Substitutions in a nanobody designed against a DUF2188 domain-containing protein

The target is a DUF2188 domain-containing protein from Actinomycetes, possibly a single domain of it.

Target sequence: MRGDIETYFEDGRWKNRVEGNDQASSTHLNKEEASADGREMAIVHAVDHITRNRDGTISEHDVYPRGRDPHTGGGVTRAHRR

Starting nanobody, numbered sequentially along the chain: QVQLQESGGGLVQAGGSLRLSCAVSGSISSINIIDWYRQAPGKQRELVASLNRYGSTGYADSVKGRFTITRDNAKNTVYLQMNSLKPEDTAVYYCHAISEGPDWSLPQKEYWGQGTQVTVSS

Here is the predicted structure of the unmutated complex.
């Protein structure tokens, strides 16, 4: 498990969880708040952010590879990266 | 930990009003959302109203325009003002809180009050 963040709809509420966990890490009143919170956590921890539609299908999948800051001017995957 | 104590329930005639209170204590700063749920006999518990830490609210369609959730930060108390009550609003009303975990990777925590009975007579 990579610790990726899922933003999803359950029991009438928008939630975030770490992929593989049964229970949500946070709950929000709307999709916008949930997705923004989930994206921030994914960026900070260099993991993917998956946003799901109400039906469970993926609407967005943002990738934040470990070991490469997107602001360093190159691709996020360099050949010599460990 | 968070403790929730409801009060204000009772018997009221249809068309009347009632205000429920939920006194909140403990680790209050970690609370993201406070909700009111209700459960009528033989029915599943349903979400009635929600209030987040930023003041945004949500309501079930069955209560929109009649119920208002508010917060008094000085008293650490959340209210549910219920107007134009109907016999169908008869239920046990529960205060519910969701707090963020200490770490983004840990589960949120949920807390429930003991409930307060609201009975609306025709």
């Amino acid at each position: 498990m990579r610790g990726d963040i899922e933003t999803y709809f359950e029991d009438g509420r928008w939630k975030n969880r770490v992929e593989g966990n049964d229970q949500a890490s946070s709950t929000h009143l709307n999709k916008e708040e949930a997705s923004a919170d989930g994206r921030e956590m994914a960026i900070v921890h260099a993991v993917d952010h998956i946003t799901r539609n109400r039906d469970g299908t993926i609407s967005e999948h943002d990738v934040y590879p470990r070991g490469r800051d997107p602001h360093t001017g190159g691709g996020v995957t360099r050949a010599h990266r460990r | 930990q968070v403790q929730l104590q409801e009060s204000g329930g009772g018997l009221v005639q249809a068309g009347g009003s009632l205000r429920l209170s939920c006194a909140v204590s403990g680790s209050i700063s970690s609370i993201n959302i406070i909700d009111w749920y209700r459960q009528a006999p033989g029915k599943q518990r349903e979400l009635v109203a929600s209030l987040n830490r930023y003041g945004s609210t949500g309501y079930a369609d069955s209560v929109k325009g009649r119920f208002t959730i508010t917060r008094d930060n000085a008293k650490n108390t959340v209210y549910l003002q219920m107007n134009s009550l109907k016999p169908e609003d008869t239920a046990v009303y529960y205060c519910h809180a969701i707090s963020e975990g200490p770490d983004w990777s840990l589960p949120q925590k949920e807390y429930w009050g003991q409930g307060t009975q609201v009975t609306v007579s025709s």

All structures and binding effects described here are computed, not measured.

Candidate 1. The binder's Trp104 is changed to Tyr. In CDR3, the tryptophan lies against target Ile5, Val18, Met41 and His45, hydrogen-bonding to His45 and, through its backbone, to Ser25. The variant is predicted to perform better than the starting design and becomes the baseline. Tyrosine keeps the Ser25 bond and the Met41 contact. Its smaller ring may fit more comfortably, but the contacts alone do not explain the gain.

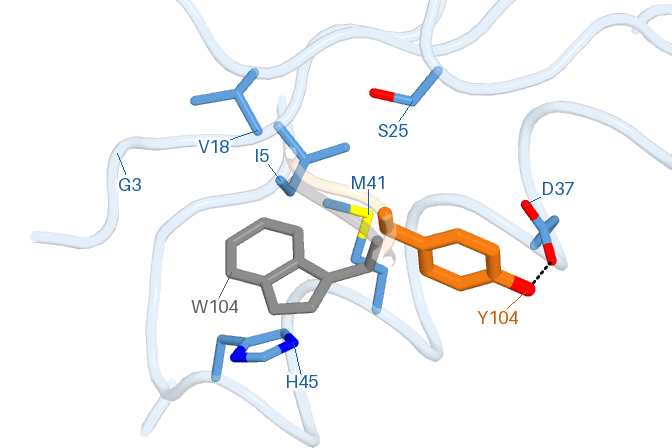
Trp104 to Tyr near target Ile5, Val18, Ser25, Met41 and His45, with the old side chain gray, the new one orange and target residues blue. Throughout, dashed lines are the polar contacts of just the one model drawn; the discussion ignores those that don't recur across predictions.

Candidate 2. The binder's Asp35 becomes Asn and Tyr104 becomes Phe. Asp35, in CDR1, forms a salt bridge with target Arg13, while Tyr104 contacts Ser25 and Met41. Swapping in the pair is expected to leave a weaker binder, so the baseline stays. Asn35 only hydrogen-bonds to Arg13, and Phe104 touches more of the target, including Ile5, Asn16 and Asp37, but loses the Ser25 bond. Removing either the charge or the hydroxyl could be responsible.

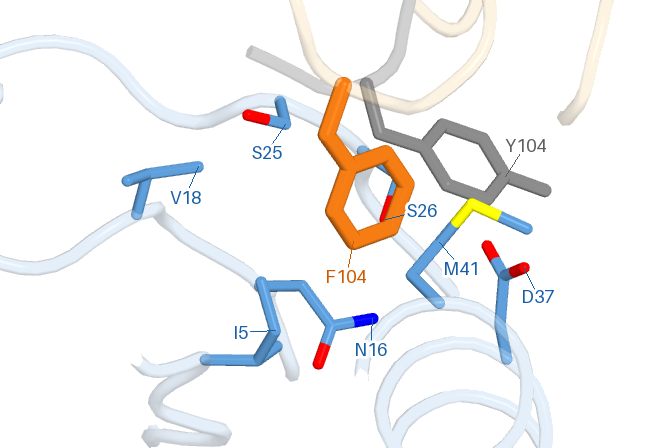
Tyr104 to Phe, with target Ile5, Asn16, Ser25, Asp37 and Met41.

Candidate 3. Consider Pro107 to Gln with Gln108 to Asn, both in CDR3. The proline rests on target Gln23. The glutamine lies along target Ala24, Ser25 and Ser26, pairs backbones with Ala24, and hydrogen-bonds to Thr27, including its backbone. Predicted affinity is sharply lowered, and neither substitution is kept. The binder cannot be placed reliably on the target. Lost proline rigidity or the shorter reach of asparagine might be the cause.

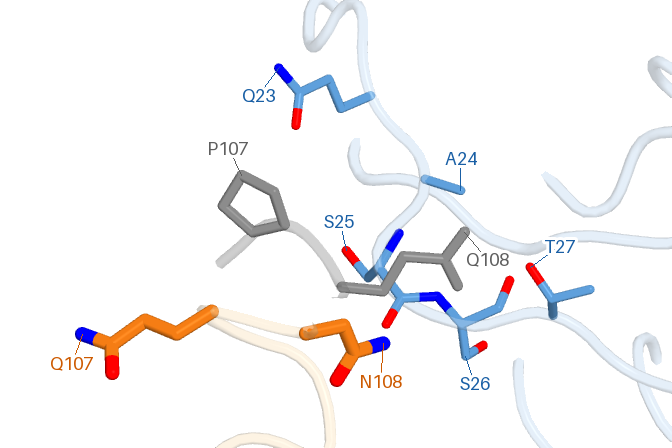
Pro107 to Gln and Gln108 to Asn, overlaid on the earlier pose beside target Gln23 through Thr27.

Candidate 4. The binder's Ser56 and Ser105 each become Asp. Ser56, in CDR2, grazes target Leu29 and Glu33, while Ser105, in CDR3, grazes Val18, Asn21 and Ser25. Modelled recognition of the target is about equal to that of the baseline, which is retained. Asp56 brings a like charge near Glu33, and Asp105 settles against Val18. The effects may cancel, or both may be small.

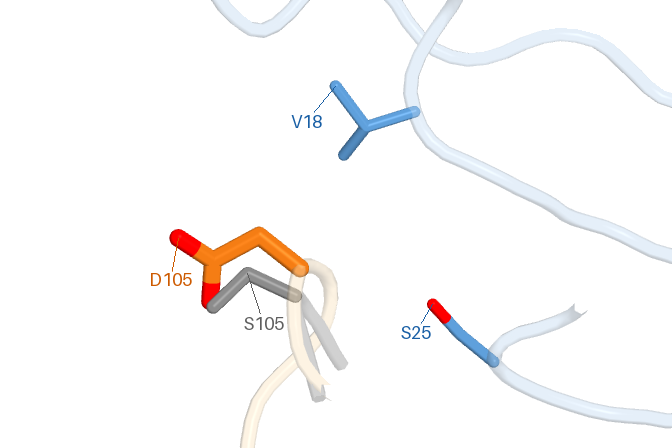
Ser105 to Asp, with target Val18 and Ser25.

Candidate 5. The binder's Gln108, which follows target Ala24 through Thr27, is changed to Arg. Predicted binding worsens greatly, and glutamine stays. No dependable pose emerges, so new contacts cannot be assigned. A long, charged side chain probably cannot reproduce the amide's close fit against Thr27.

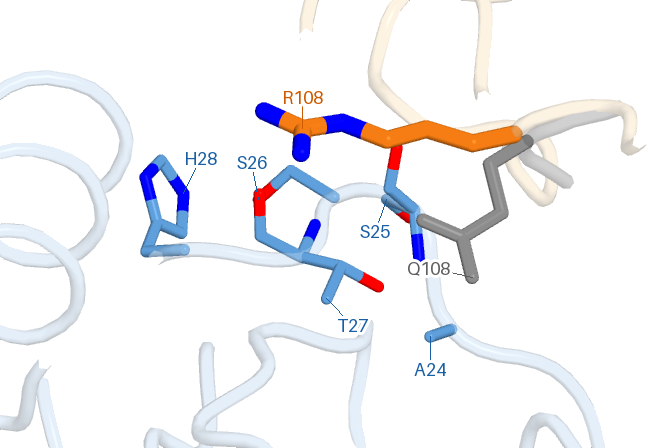
Gln108 to Arg, overlaid on the earlier pose beside target Ala24 through His28.

Candidate 6. The binder's Ser105, in light contact with target Val18, Asn21 and Ser25, becomes Trp. This variant is computed to outperform the baseline and replaces it. Tryptophan only brushes the same residues and His45, while the binder's neighboring Leu106 gains a backbone hydrogen bond to target Ser25. The large ring may help shape the loop, since its direct contacts explain little.

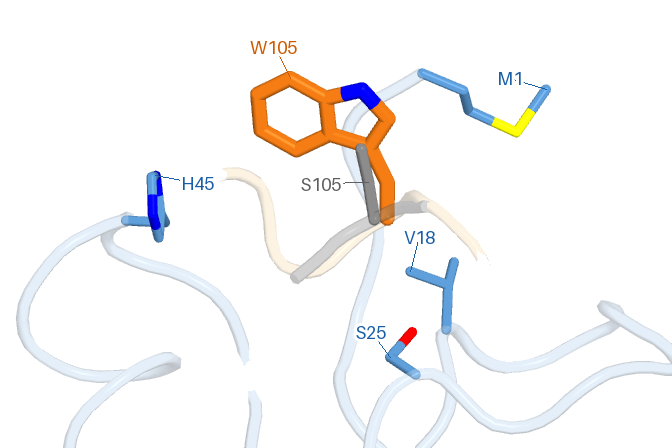
Ser105 to Trp, with target Met1, Val18, Ser25 and His45.

Candidate 7. The binder's Tyr104 becomes Val. In the current baseline, tyrosine sits against target Ile5, Val18, Met41 and His45, hydrogen-bonds to the Gly3 backbone, and binds Ser25 through its own backbone. Valine is expected to make a weaker binder and is not adopted. It retains Ile5, Met41 and Ser25 but misses Gly3, and the binder's Trp105 takes over Val18 and His45. Valine is probably too short to fill the site and has no hydroxyl to offer.

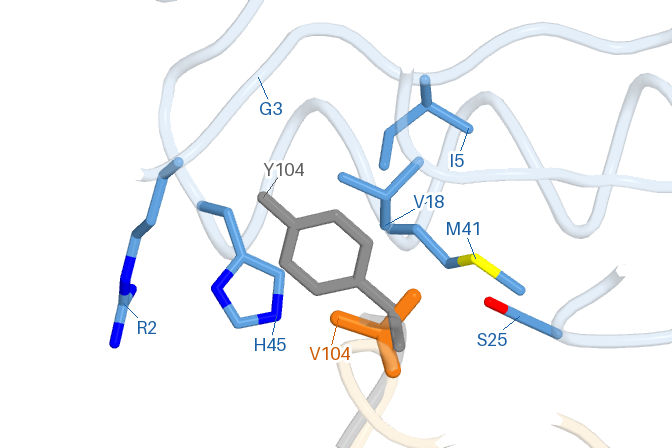
Tyr104 to Val, with target Gly3, Ile5, Val18, Met41 and His45.

Candidate 8. Consider Leu106 to Thr, at a CDR3 position whose backbone hydrogen-bonds to target Ser25. Predicted affinity is neither raised nor lowered appreciably, and the baseline stands. Threonine only skims Ser25, and a like-charge approach between the binder's Glu100 and target Asp37 disappears. These changes may offset each other, and the leucine side chain seems dispensable.

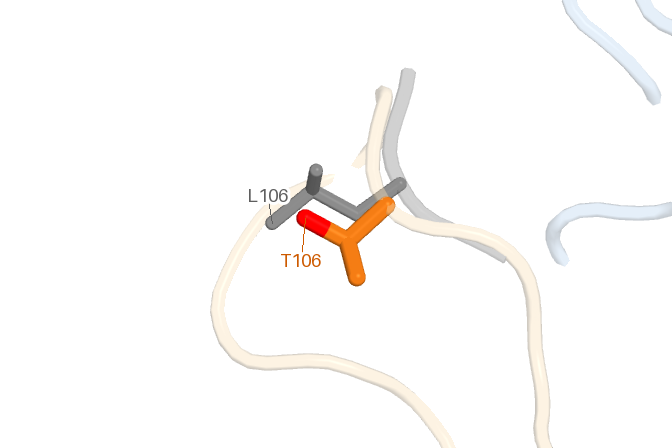
Leu106 to Thr, with no target residue near enough to be drawn.

Candidate 9. The binder's Gln108, hydrogen-bonded to target Ala24 and Thr27, becomes His. Modelled recognition is far poorer than in the baseline, and the substitution is dropped. Histidine keeps most contacts but exchanges the bond to the Thr27 backbone for another to the Ala24 backbone. A rigid ring may be unable to match the geometry of the flexible amide.

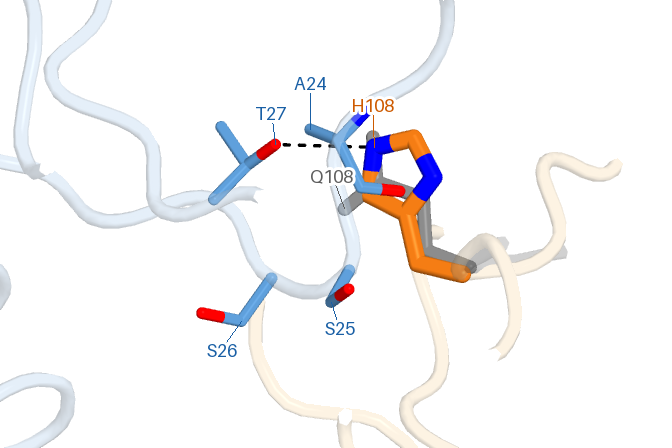
Gln108 to His, with target Ala24 through Thr27.

Candidate 10. The same binder residue, Gln108, running along target Ala24 through Thr27, becomes Glu. Binding is predicted to worsen, though less than with histidine, and the baseline is unchanged. Glutamate reproduces the contacts, so they do not account for the loss. Its shape matches, but partly burying a charge where a neutral amide sat is probably costly.

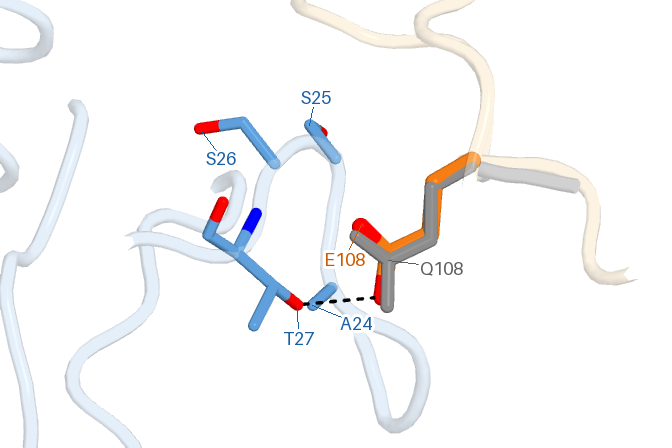
Gln108 to Glu, with target Ala24 through Thr27.

Candidate 11. The binder's Ile33 becomes Leu, together with Leu106 to Thr. Ile33, in CDR1, lies against target Thr27 and His28, and the Leu106 backbone bonds to Ser25. The variant is predicted to perform better than the baseline, and both substitutions are carried forward. Leu33 contacts Thr27 and Leu29, Thr106 hardly reaches Ser25, and the binder's Ser50 gains a hydrogen bond to target Arg13. Because Thr106 alone made little difference, Leu33 is the likelier contributor, perhaps through better hydrophobic contact with Leu29.

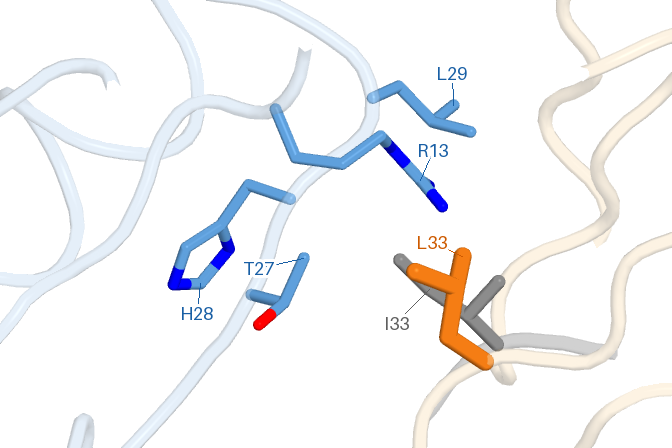
Ile33 to Leu, with target Arg13, Thr27, His28 and Leu29.

Candidate 12. The binder's Leu33 and Ser56 each become Tyr. Leu33 rests on target Thr27 and Leu29, while Ser56 just reaches Leu29 and Glu33. Swapping in both rings is expected to leave a much weaker binder, and neither is kept. Tyr33 touches the same residues as leucine, and Tyr56 finds no stable partner. Hydrogen bonds from the binder's Asn32 to the target Thr27 backbone and from framework Tyr37 to target Arg13 are lost, suggesting that added bulk at one or both positions shifts the binder.

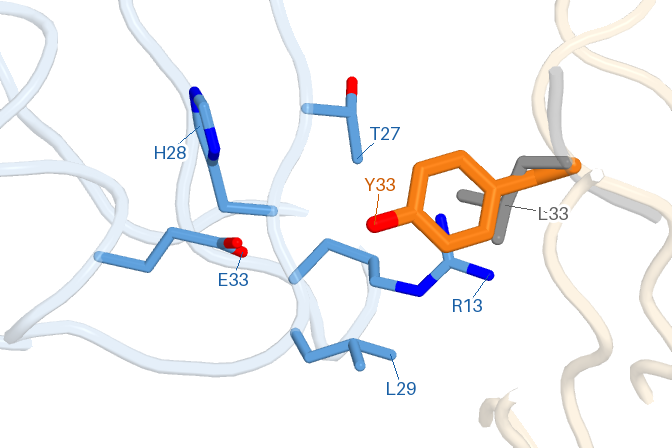
Leu33 to Tyr, with the old binder overlaid on the new pose near target Arg13, Thr27 and Leu29.

Candidate 13. Consider Asp35 to Glu, at the binder's salt bridge with target Arg13. Computed affinity is greatly lowered, so aspartate remains. The salt bridge survives, but in CDR3, Glu100, Tyr104 and Trp105 lose contact with target Ser26, Arg2 and Met1, respectively. The extra methylene may preserve the charge pair only by displacing the rest of the interface.

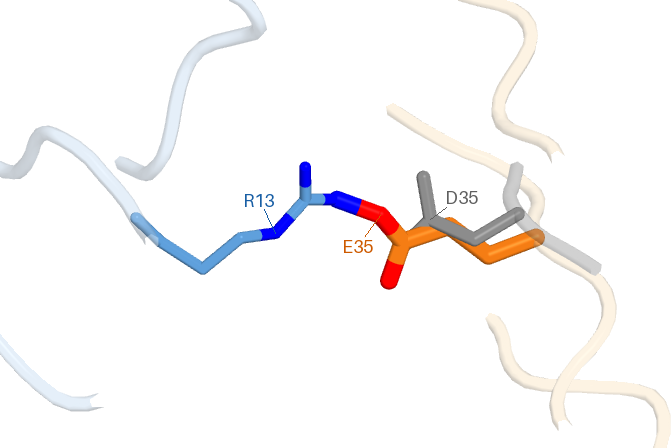
Asp35 to Glu, with target Arg13.

Candidate 14. The binder's Asn52 becomes Asp. In CDR2, the asparagine leans on target Leu29 and hydrogen-bonds to the helical residue Glu33. Predicted recognition is much poorer than in the baseline, which is retained. Aspartate still touches Leu29 but sets a negative charge beside Glu33, and the binder's Tyr37 loses its bond to target Arg13. Replacing a neutral hydrogen-bond donor with a repelling charge is a likely cause.

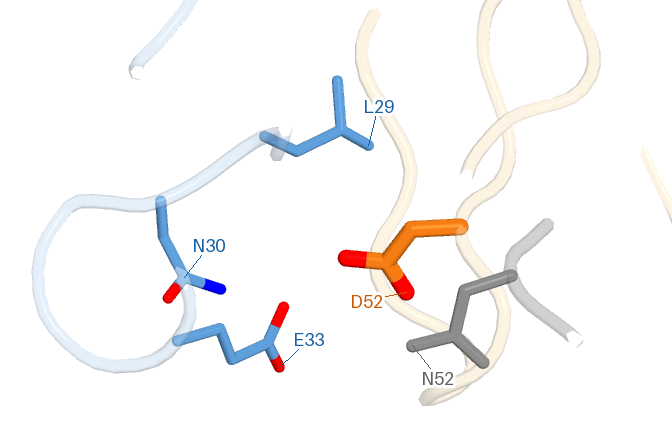
Asn52 to Asp, with target Leu29, Asn30 and Glu33.

Candidate 15. The binder's Tyr104, now contacting target Arg2, Ile5, Val18, Met41 and His45 and bonded to Gly3 and Ser25, becomes Gln. Modelled binding worsens substantially, and tyrosine stays. Glutamine keeps Ser25 and Met41 and hydrogen-bonds to His45, but leaves Arg2, Gly3, Ile5 and Val18. A slender polar side chain appears ill suited to this largely hydrophobic site.

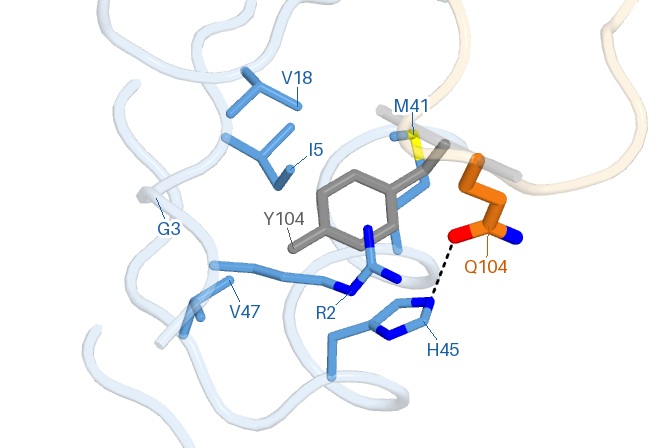
Tyr104 to Gln, with target Arg2, Gly3, Ile5, Val18, Met41 and His45.

Candidate 16. The binder's Tyr104, reaching from target Met41 and His45 to the Gly3 backbone, is returned to Trp. The variant is predicted to perform worse than the baseline and is set aside. Tryptophan covers Ile5, Asn16, Val18, Ser25 and Met41 but gives up Arg2, Gly3 and His45. In agreement with the first candidate, tyrosine seems to fit better, perhaps because its hydroxyl can reach Gly3.

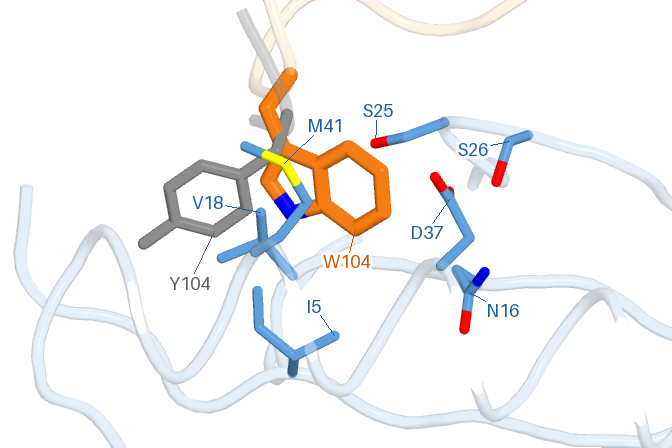
Tyr104 to Trp, with target Ile5, Asn16, Val18, Ser25 and Met41.

Candidate 17. The binder's Asn52, which touches target Leu29 and bonds to Glu33, becomes Arg. This is expected to give a far weaker binder, and the baseline stands. Arginine stays on Leu29 and forms a salt bridge with Glu33, but the binder's Asn32 loses target Thr27 and its Leu33 loses target Leu29. The longer side chain probably disturbs CDR1. Together with the aspartate result, this suggests a need for a compact, neutral residue.

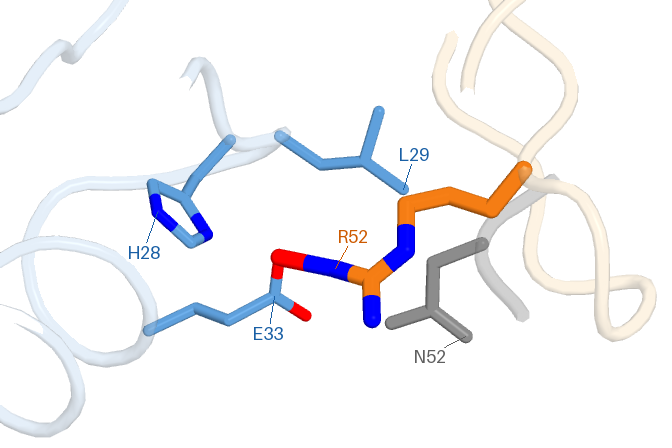
Asn52 to Arg, with target His28, Leu29 and Glu33.

Candidate 18. Consider Ser50 to Ile, where the CDR2 serine hydrogen-bonds to target Arg13. Predicted affinity is strongly lowered, and serine is kept. Isoleucine presses against Arg13 and Leu29 without that bond, while the binder's Leu33 and Asn52 both lose contact with target Leu29. The branched side chain appears to crowd out its neighbors.

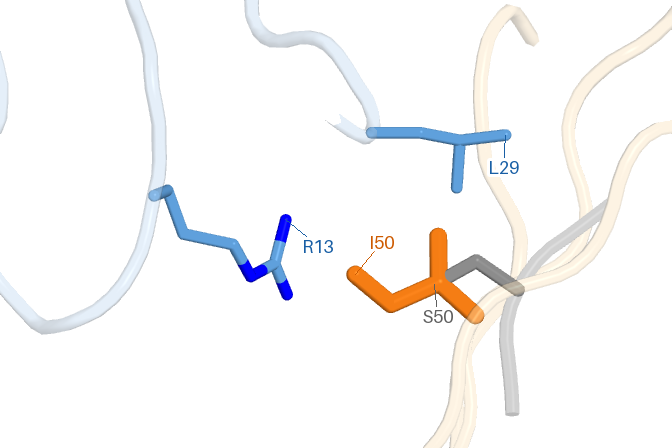
Ser50 to Ile, with target Arg13 and Leu29.

The best design overall is candidate 11, which carries Ile33 to Leu, Trp104 to Tyr, Ser105 to Trp and Leu106 to Thr. It is predicted to bind far better than the starting nanobody, and its interface is modelled with confidence.

Final sequence: QVQLQESGGGLVQAGGSLRLSCAVSGSISSINLIDWYRQAPGKQRELVASLNRYGSTGYADSVKGRFTITRDNAKNTVYLQMNSLKPEDTAVYYCHAISEGPDYWTPQKEYWGQGTQVTVSS

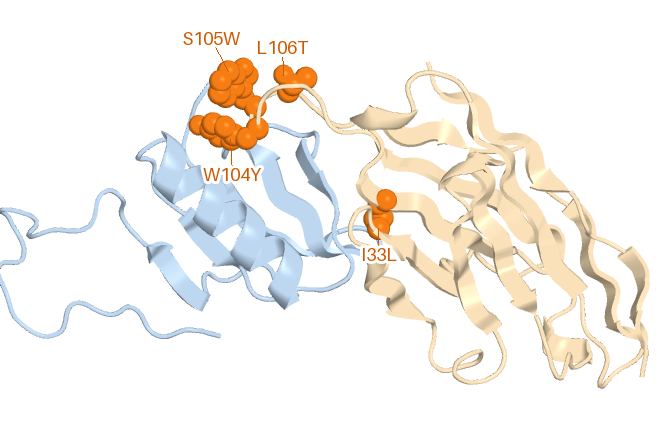
The final complex, with the target pale blue, the binder pale orange and side chains that differ from the start as orange spheres.

In CDR3, the predictions favor tyrosine at binder position 104, where a ring covers target Ile5, Val18, Met41 and His45 and a hydroxyl can reach the Gly3 backbone. They favor the neutral amide of Gln108 along target Ala24 through Thr27, and a bulky Trp105, which in the final model rests on target Met1 and Arg2. Position 106 accepts leucine or threonine.

Around target Arg13, they favor the short acid Asp35 and the small, polar Ser50, supported by framework Tyr37 and Leu47. Target Leu29 is best met by the binder's aliphatic Leu33 and by Asn52, whose neutral amide also bonds to target Glu33.

The predictions argue against replacing Tyr104 or Gln108, lengthening Asp35, adding hydrophobic bulk at position 50 and placing either charge at position 52. A retained or new salt bridge is not enough when the neighboring contacts are displaced.